Antibody substitutions against a flavodoxin-like protein

The antibody Fv studied here covers a largely helical surface near the C-terminus of a flavodoxin-like domain-containing protein from Methanomicrobiales, where small alanines lie among acidic, polar and basic side chains.

Target sequence: MNLTIICASYTGTTYGIAEQIRNACGGEIIEIQSKDLLSRFVAFMARHSPGMNVRDTGSQPDNIDLSESDLVVIGTPVWGGKPVPAIRKALVALTGCRGKRAVIFATCGEKAGTTLQVLEKDLAAKGMIITGQFSLSKKEIEDGTLVAALIAKVQEEADKA

Starting antibody: VH: QVQLVQSGAEVKKPGASVKVSCKAFGYTFTNFVIHWVRQAPGQGLEWVGWIKPYSGKTNYAQKFQGRVTMTRDTSISTAYMELSRLRSDDTAVYYCARRFVKGIGLGIWGQGTMVTVSS VL: DIQMTQSPSSVSASVGDRVTIACRASESISKYLNWYQQRPGKAPQLLIYAADVLRSGVPSRFSGSGSGTDFTLTINSLQPEDFATYYCQQSSRDPYTFGGGTKLEIK

Folding the sequences together gives this model.
Amino acid sequence: MNLTIICASYTGTTYGIAEQIRNACGGEIIEIQSKDLLSRFVAFMARHSPGMNVRDTGSQPDNIDLSESDLVVIGTPVWGGKPVPAIRKALVALTGCRGKRAVIFATCGEKAGTTLQVLEKDLAAKGMIITGQFSLSKKEIEDGTLVAALIAKVQEEADKA
Amino acid sequence: QVQLVQSGAEVKKPGASVKVSCKAFGYTFTNFVIHWVRQAPGQGLEWVGWIKPYSGKTNYAQKFQGRVTMTRDTSISTAYMELSRLRSDDTAVYYCARRFVKGIGLGIWGQGTMVTVSS
Amino acid sequence: DIQMTQSPSSVSASVGDRVTIACRASESISKYLNWYQQRPGKAPQLLIYAADVLRSGVPSRFSGSGSGTDFTLTINSLQPEDFATYYCQQSSRDPYTFGGGTKLEIK
Repeated sequence: MNLTIICASYTGTTYGIAEQIRNACGGEIIEIQSKDLLSRFVAFMARHSPGMNVRDTGSQPDNIDLSESDLVVIGTPVWGGKPVPAIRKALVALTGCRGKRAVIFATCGEKAGTTLQVLEKDLAAKGMIITGQFSLSKKEIEDGTLVAALIAKVQEEADKA
Repeated sequence: QVQLVQSGAEVKKPGASVKVSCKAFGYTFTNFVIHWVRQAPGQGLEWVGWIKPYSGKTNYAQKFQGRVTMTRDTSISTAYMELSRLRSDDTAVYYCARRFVKGIGLGIWGQGTMVTVSS
Repeated sequence: DIQMTQSPSSVSASVGDRVTIACRASESISKYLNWYQQRPGKAPQLLIYAADVLRSGVPSRFSGSGSGTDFTLTINSLQPEDFATYYCQQSSRDPYTFGGGTKLEIK
């Protein structure tokens, strides 16, 4: 069972959940960031939350080959009620993914807006099958039960292969 | 297929011990906690305890503390539950089950092992 | 230990009926509540975890709700294969504890 976890993360919240999935279910994490979006986020944080650390460890590959993956997890923070643009660009760059199952999640302050719908539409356009989706607010992440449910859904799908 | 296959039925006299095996297939045995749950005839479900196969760490329900021992052999992907000083009210079907993750229920169950304790 | 109180202990219903089964925890378990179906002679099968997340392959006529101490399992439009015993179970902390069960019988 080869699990691939694709996520964008700027404050570390989304990456932290991707790590919990990897620790419980195995797999590899591909962290997505565009240089342009990172620069704009850093500038925003300097004005509004000075001194907060920002992740700068991701990349924006031109191709993400999933041909050897059996199951895929996609995670994004919510910006303006939508996925971070870099994650949408990464989804366009997916190859070898037709017919494969995906579990998706979004991390937000309070509300996810249309984020999961946008991810579902983008992944369906690549021929992927969404088998679980989770909206994770700050409070829900602190509580922990919905993160445990997300991990359980990923493991449930991994058990099918 | 992911599955748990248990040893066959046992008939025991009071005071004896029984050791039930639970062999795992289709997944990495050491990555998941194995729980044991029993069910007396016509009764509900009762949690016995769990074992973490990687470390061998266990936790038992207080009712069984001192009478139950859970072990595993990672080389053959097998968990064991031994219950000693058997009494007639230990007559039950004993199930092994794999937990998905901490805080979540038991997603994969063995077929059960009937243990009958009678004079 | 966390006590799980399940009601009713049995219910008679007809195919097509809606059935609701209640489960109450003696202290808050957040959403760490699971539902199992057990057919005669078979091992329990996990239906719902985290109070309201359906396991893959479970029909949408099954639903769960609740948080804290009060939880429900609802079966809409009963089918012949739904006549079984149902258990709730908390997974918030050891020891895991089960409700007493609800036997769903054909009327």

The structures and the effects on binding all come from computation, not experiment. Numbering is sequential along each chain. Antibody residues are marked heavy-chain or light-chain; all others belong to the target. Each mutant is compared with the working design, the best so far.

1. Is heavy-chain I104G predicted to enhance, reduce or preserve affinity? Result: Reduce it greatly. The CDR-H3 isoleucine rests against target Ala148 and Ala152, whereas the mutant cannot be placed reliably. Removing the side chain probably takes away important nonpolar packing. Isoleucine stays.

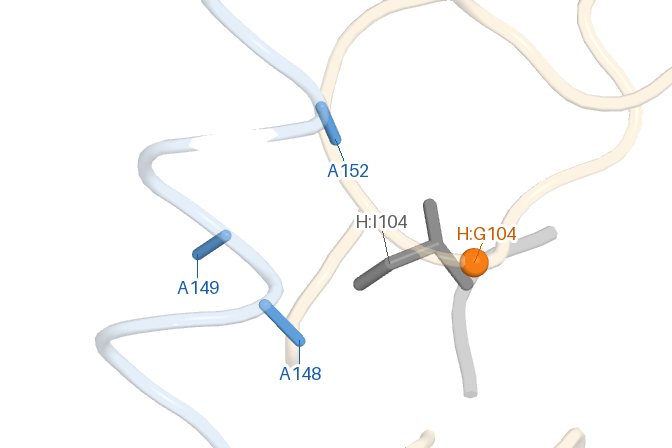
Heavy-chain I104G overlaid on the earlier pose, with the old side chain gray, the new residue orange, and target Ala148, Ala149 and Ala152 blue. Throughout, dashed lines are the polar contacts of just the one model drawn; the text counts only contacts that most of the models share.

2. Might the light-chain V53L mutant be expected to bind more poorly? Result: Yes, poorer binding is expected. Valine grazes target Ala149 and Lys153; leucine grazes Phe134 and Ala149. Light-chain Tyr49 and Leu54 both lose their hydrogen bonds to Lys153, suggesting that the larger residue disturbs its neighbours. Valine stays.

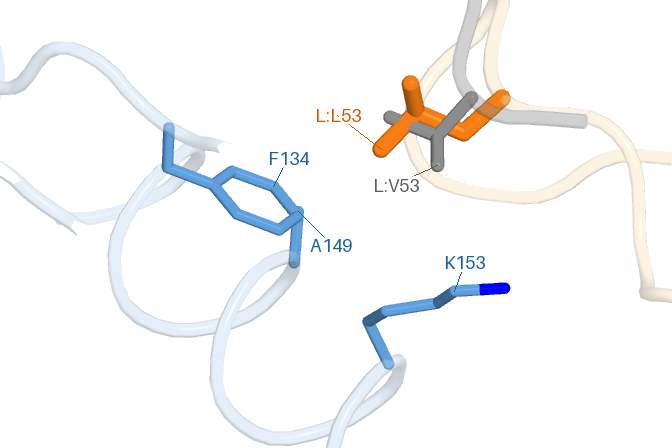
Light-chain V53L with target Phe134, Ala149 and Lys153.

3. Weaker or stronger: the binder with heavy-chain F32Y and light-chain Y49W? Result: Much weaker, by prediction. Heavy-chain Phe32 originally lies against target Gln155, while light-chain Tyr49 covers Ala149, Ala152 and Lys153 and hydrogen-bonds to Glu156 and the Lys153 backbone. The mutant has no dependable pose, and neither substitution can be blamed alone. Both are dropped.

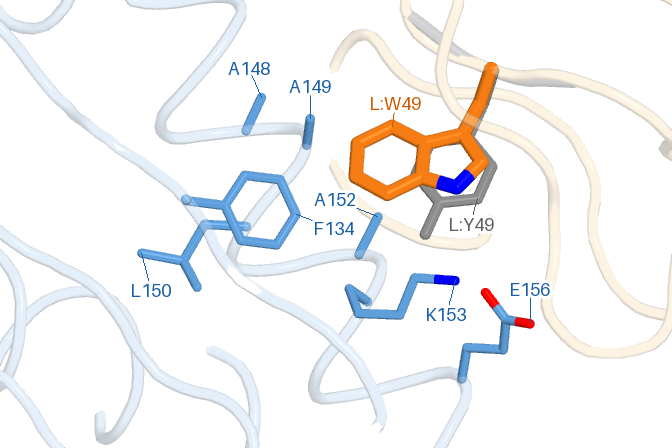
Light-chain Y49W overlaid on the earlier pose, near target Ala149, Ala152, Lys153 and Glu156.

4. How would you categorise the predicted effect of heavy-chain Y54K with F100L? Result: Affinity-enhancing. Heavy-chain position 54 has no lasting target contact before or after. Leucine only brushes Ala152 and Glu156, where phenylalanine sits closely, while heavy-chain Val101 gains contact with Gln155. These changes do not clearly explain the gain. Both substitutions enter the working design.

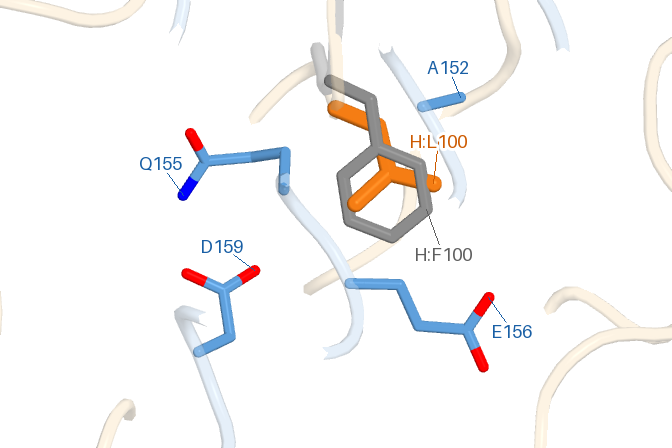
Heavy-chain F100L with target Ala152, Gln155, Glu156 and Asp159.

5. Should poorer binding be expected with light-chain S56R? Result: Yes, much poorer binding is predicted. Serine nestles against target Glu156 and hydrogen-bonds to Lys160. Arginine keeps a backbone hydrogen bond to Glu156 and adds a salt bridge to Glu157, but brings positive charge beside Lys160, and the pose shifts. Repulsion and bulk may outweigh the new bridge. Serine stays.

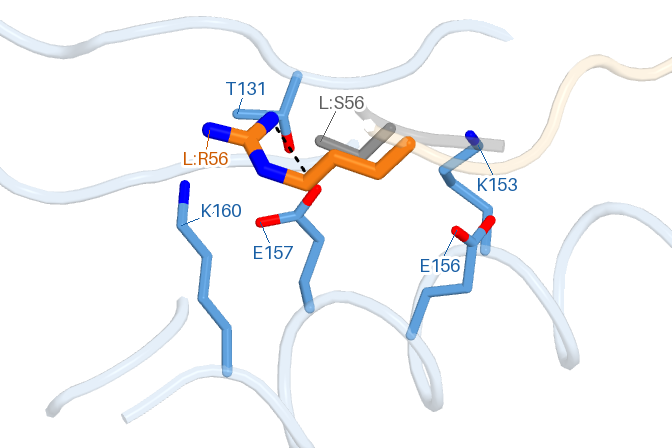
Light-chain S56R with target Glu156, Glu157 and Lys160.

6. Weaker or stronger: the binder with light-chain R55N? Result: Predicted to be far weaker. Arginine lies against target Glu156, and no convincing placement emerges for the mutant. Short, neutral asparagine probably offers less reach and no complementary charge. Arginine stays.

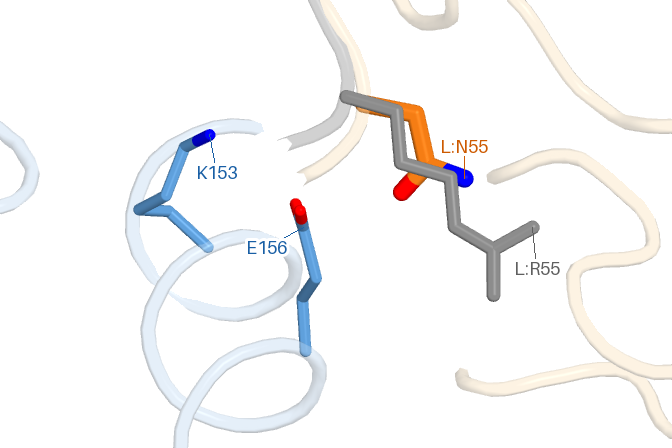
Light-chain R55N overlaid on the earlier pose, near target Lys153 and Glu156.

7. Is light-chain Y32R predicted to enhance, reduce or preserve affinity? Result: Enhance it. Arginine keeps tyrosine's packing against target Thr145 and adds a hydrogen bond, plausibly suiting this polar patch. Heavy-chain Val101 gains contact with Ala148, heavy-chain Ile104 with Ala149, and light-chain Val53 with Phe134, although heavy-chain Val101 leaves Gln155 and light-chain Lys31 eases off Thr145. The substitution is kept.

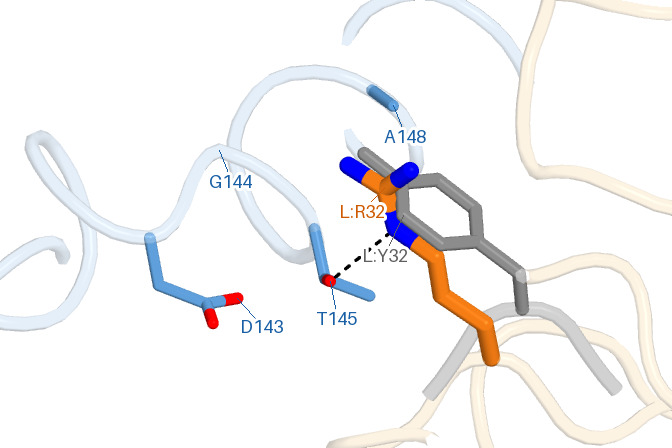
Light-chain Y32R with target Asp143, Gly144, Thr145 and Ala148.

8. Might heavy-chain V33T, R99G and L100F together impair binding? Result: No; better binding is expected. Heavy-chain positions 33 and 99 make no persistent target contact either way. Whereas leucine meets Ala152, the returning phenylalanine occupies a new site among Ala24, Cys25, Ile151 and Gln155. Light-chain Arg32 gains a hydrogen bond to the Asp143 backbone, and heavy-chain Val101 leaves Ala152. Glycine may let the loop reposition the ring, but its effect is not isolated. All three are kept.

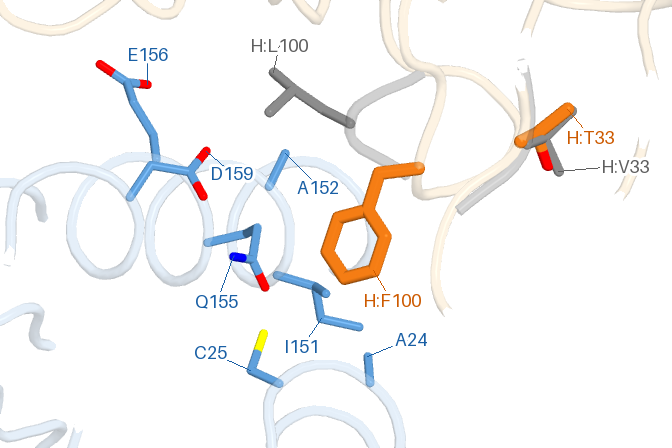
Heavy-chain L100F and V33T with target Ala24, Cys25, Ile151 and Gln155.

9. Weaker or stronger: the binder with light-chain K31F? Result: Weaker, as modelled. Lysine only skims target Thr145 and Leu146, while phenylalanine settles against Thr145, so the contacts do not explain the decline. Lysine stays.

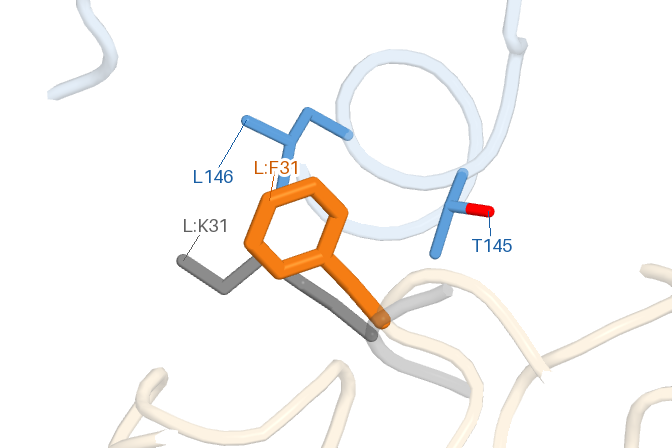
Light-chain K31F with target Thr145 and Leu146.

10. How would you categorise the predicted effect of light-chain R32Y, S92D and Y96R? Result: Strongly affinity-reducing. Tyrosine still meets target Thr145 but lacks arginine's hydrogen bonds to it and to the Asp143 backbone. Heavy-chain Ile104 loses Ala149, while heavy-chain Phe100 gains Ala152. The missing bonds probably matter, though the other two substitutions, which make no steady contact, could act indirectly. None is kept.

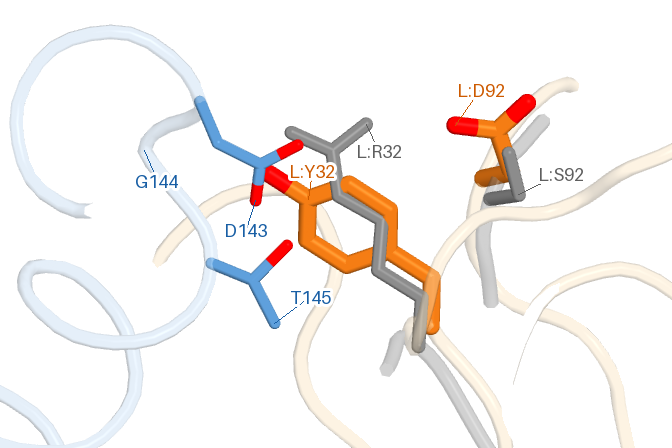
Light-chain R32Y and S92D with target Asp143, Gly144 and Thr145.

11. Might the mutant with light-chain K31I, Y49W and L54I bind more poorly? Result: Yes, that is the prediction. Tryptophan covers the target helix but lacks tyrosine's two hydrogen bonds, and light-chain position 54 loses its backbone bond to Lys153. Light-chain Ile31 packs against Thr145 and Leu146, and light-chain Arg55 forms a salt bridge with Glu156, apparently without compensating. All three are dropped.

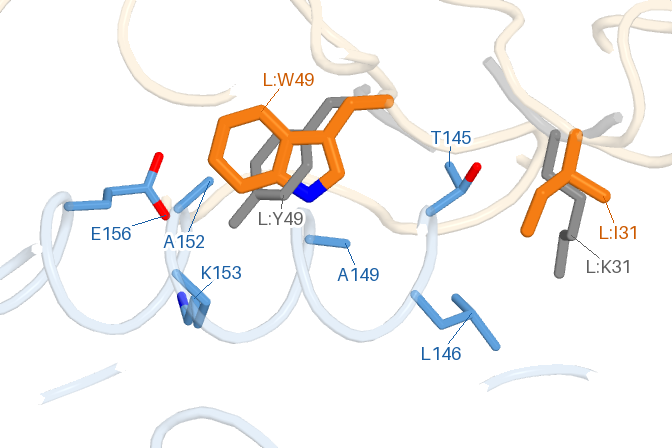
Light-chain Y49W and K31I with target Thr145, Leu146, Lys153 and Glu156.

12. Weaker or stronger: the binder with heavy-chain F100N and light-chain S56N? Result: Predicted to be weaker. Heavy-chain Asn100 meets only Ala152, vacating the site around Ala24, Cys25 and Ile151. Light-chain Asn56 trades serine's hydrogen bond to Lys160 for bonds to Lys153 and Glu157. Lost aromatic packing may outweigh the polar gains. Neither is kept.

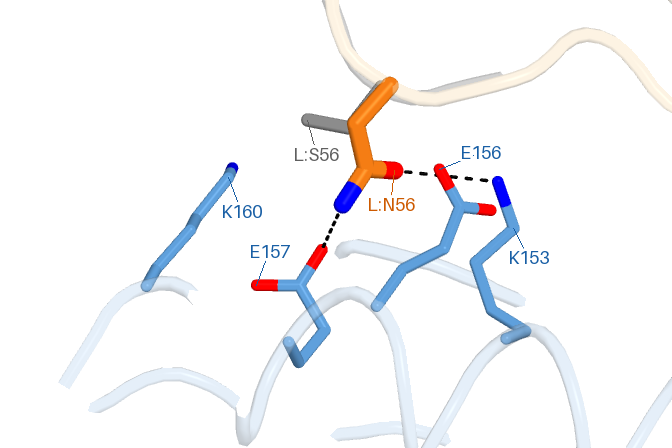
Light-chain S56N with target Lys153, Glu156, Glu157 and Lys160.

13. Is heavy-chain R98M predicted to enhance, reduce or preserve affinity? Result: Reduce it sharply. Arginine forms a salt bridge with target Asp159, which uncharged methionine cannot replace, and the mutant has no reliable pose. The charge pair appears to be an anchor. Arginine stays.

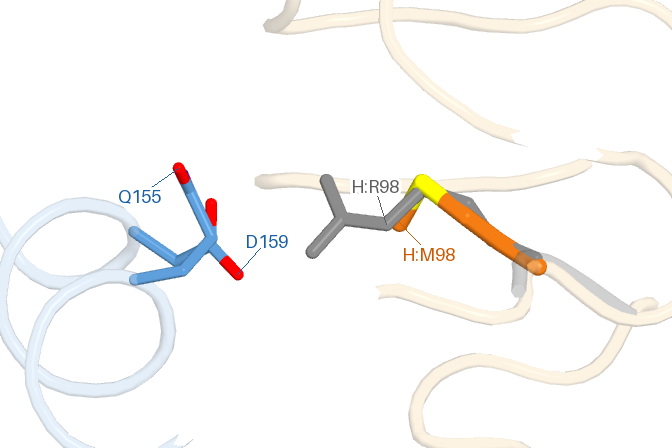
Heavy-chain R98M overlaid on the earlier pose, near target Gln155 and Asp159.

14. Should poorer binding be expected from heavy-chain F32M with light-chain S30R and L54G? Result: Yes, poorer binding is expected. Methionine preserves contact with target Gln155, glycine keeps the backbone bond to Lys153, and arginine makes a salt bridge with Asp143, serine's hydrogen-bond partner. However, light-chain Arg32 and Ser56 lose their hydrogen bonds to Asp143 and Lys160 respectively, which may account for the decline. The working design is unchanged.

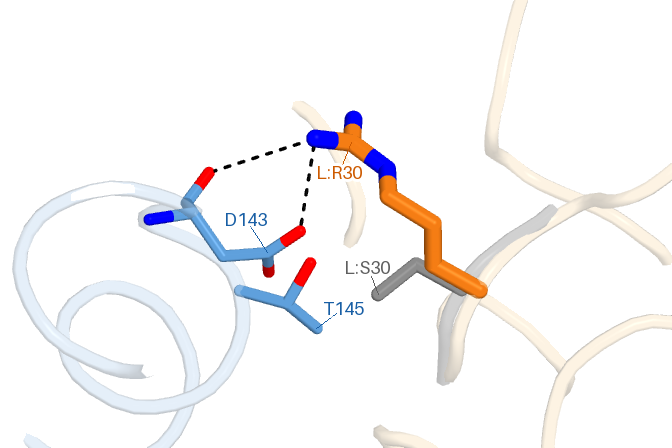
Light-chain S30R with target Asp143 and Thr145.

15. Weaker or stronger: the binder with heavy-chain R98H and light-chain L54E? Result: Much weaker, as computed. Glutamate retains the backbone bond to target Lys153, but histidine loses the Asp159 salt bridge. Heavy-chain Phe100 also moves from Ala24, Cys25 and Ile151 to Ala152 and Glu156. Given the heavy-chain R98M result, the lost bridge is a likely contributor. Both are dropped.

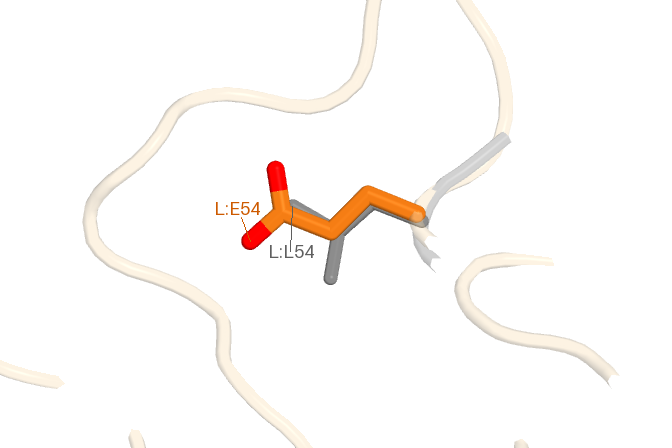
Light-chain L54E, with no target residue close enough to be drawn.

16. How would you categorise the predicted effect of heavy-chain R98L with F100H? Result: Strongly affinity-reducing. Leucine cannot pair with target Asp159, and histidine is more polar than the phenylalanine lying against Ala24, Cys25 and Ile151. Either could contribute, and the mutant's placement is uncertain. Neither is kept.

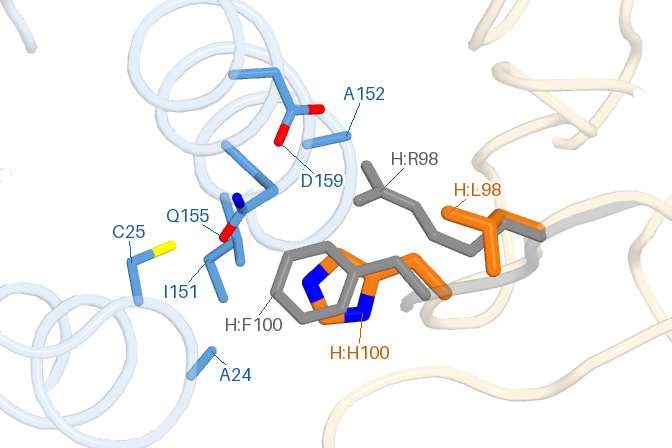
Heavy-chain F100H and R98L overlaid on the earlier pose, near target Ala24, Cys25, Ile151 and Asp159.

The best design overall is mutant 8, which differs from the start by heavy-chain V33T, Y54K and R99G and light-chain Y32R. It is predicted to bind far better than the starting antibody, with a confidently modelled interface.

Final antibody: VH: QVQLVQSGAEVKKPGASVKVSCKAFGYTFTNFTIHWVRQAPGQGLEWVGWIKPKSGKTNYAQKFQGRVTMTRDTSISTAYMELSRLRSDDTAVYYCARGFVKGIGLGIWGQGTMVTVSS VL: DIQMTQSPSSVSASVGDRVTIACRASESISKRLNWYQQRPGKAPQLLIYAADVLRSGVPSRFSGSGSGTDFTLTINSLQPEDFATYYCQQSSRDPYTFGGGTKLEIK

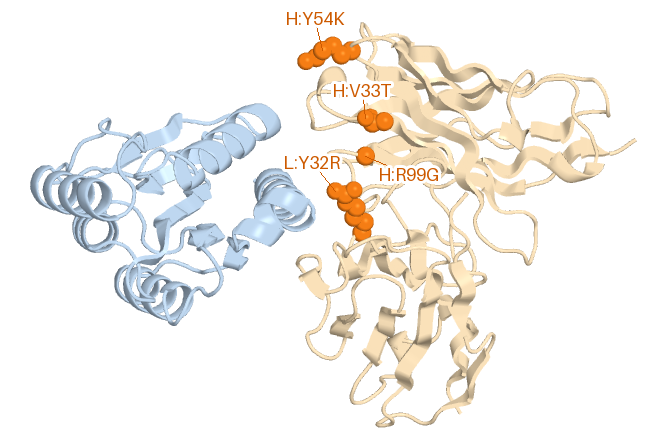
The final complex, with the target pale blue, the antibody pale orange, and side chains that differ from the start as orange spheres.

Against this target, the predictions favor a nonpolar centre flanked by polar anchors. In the centre, they favor aliphatic heavy-chain Val101 and Ile104 on the alanine-rich helix, and aromatic heavy-chain Phe100 reaching Ala24, Cys25 and Ile151. At the ends, they favor arginines: heavy-chain Arg98 paired with Asp159, and light-chain Arg32 hydrogen-bonded to Thr145 and the Asp143 backbone. Along Lys153, Glu156 and Lys160, they favor light-chain Tyr49 with its hydroxyl, long, positive light-chain Arg55, and small, polar light-chain Ser56.

The predictions argue against removing these anchors, stripping away central packing, placing positive charge beside target Lys160, or introducing leucine at light-chain position 53 or phenylalanine at light-chain position 31. A new contact or salt bridge is no assurance of better predicted binding, especially when existing hydrogen bonds are lost.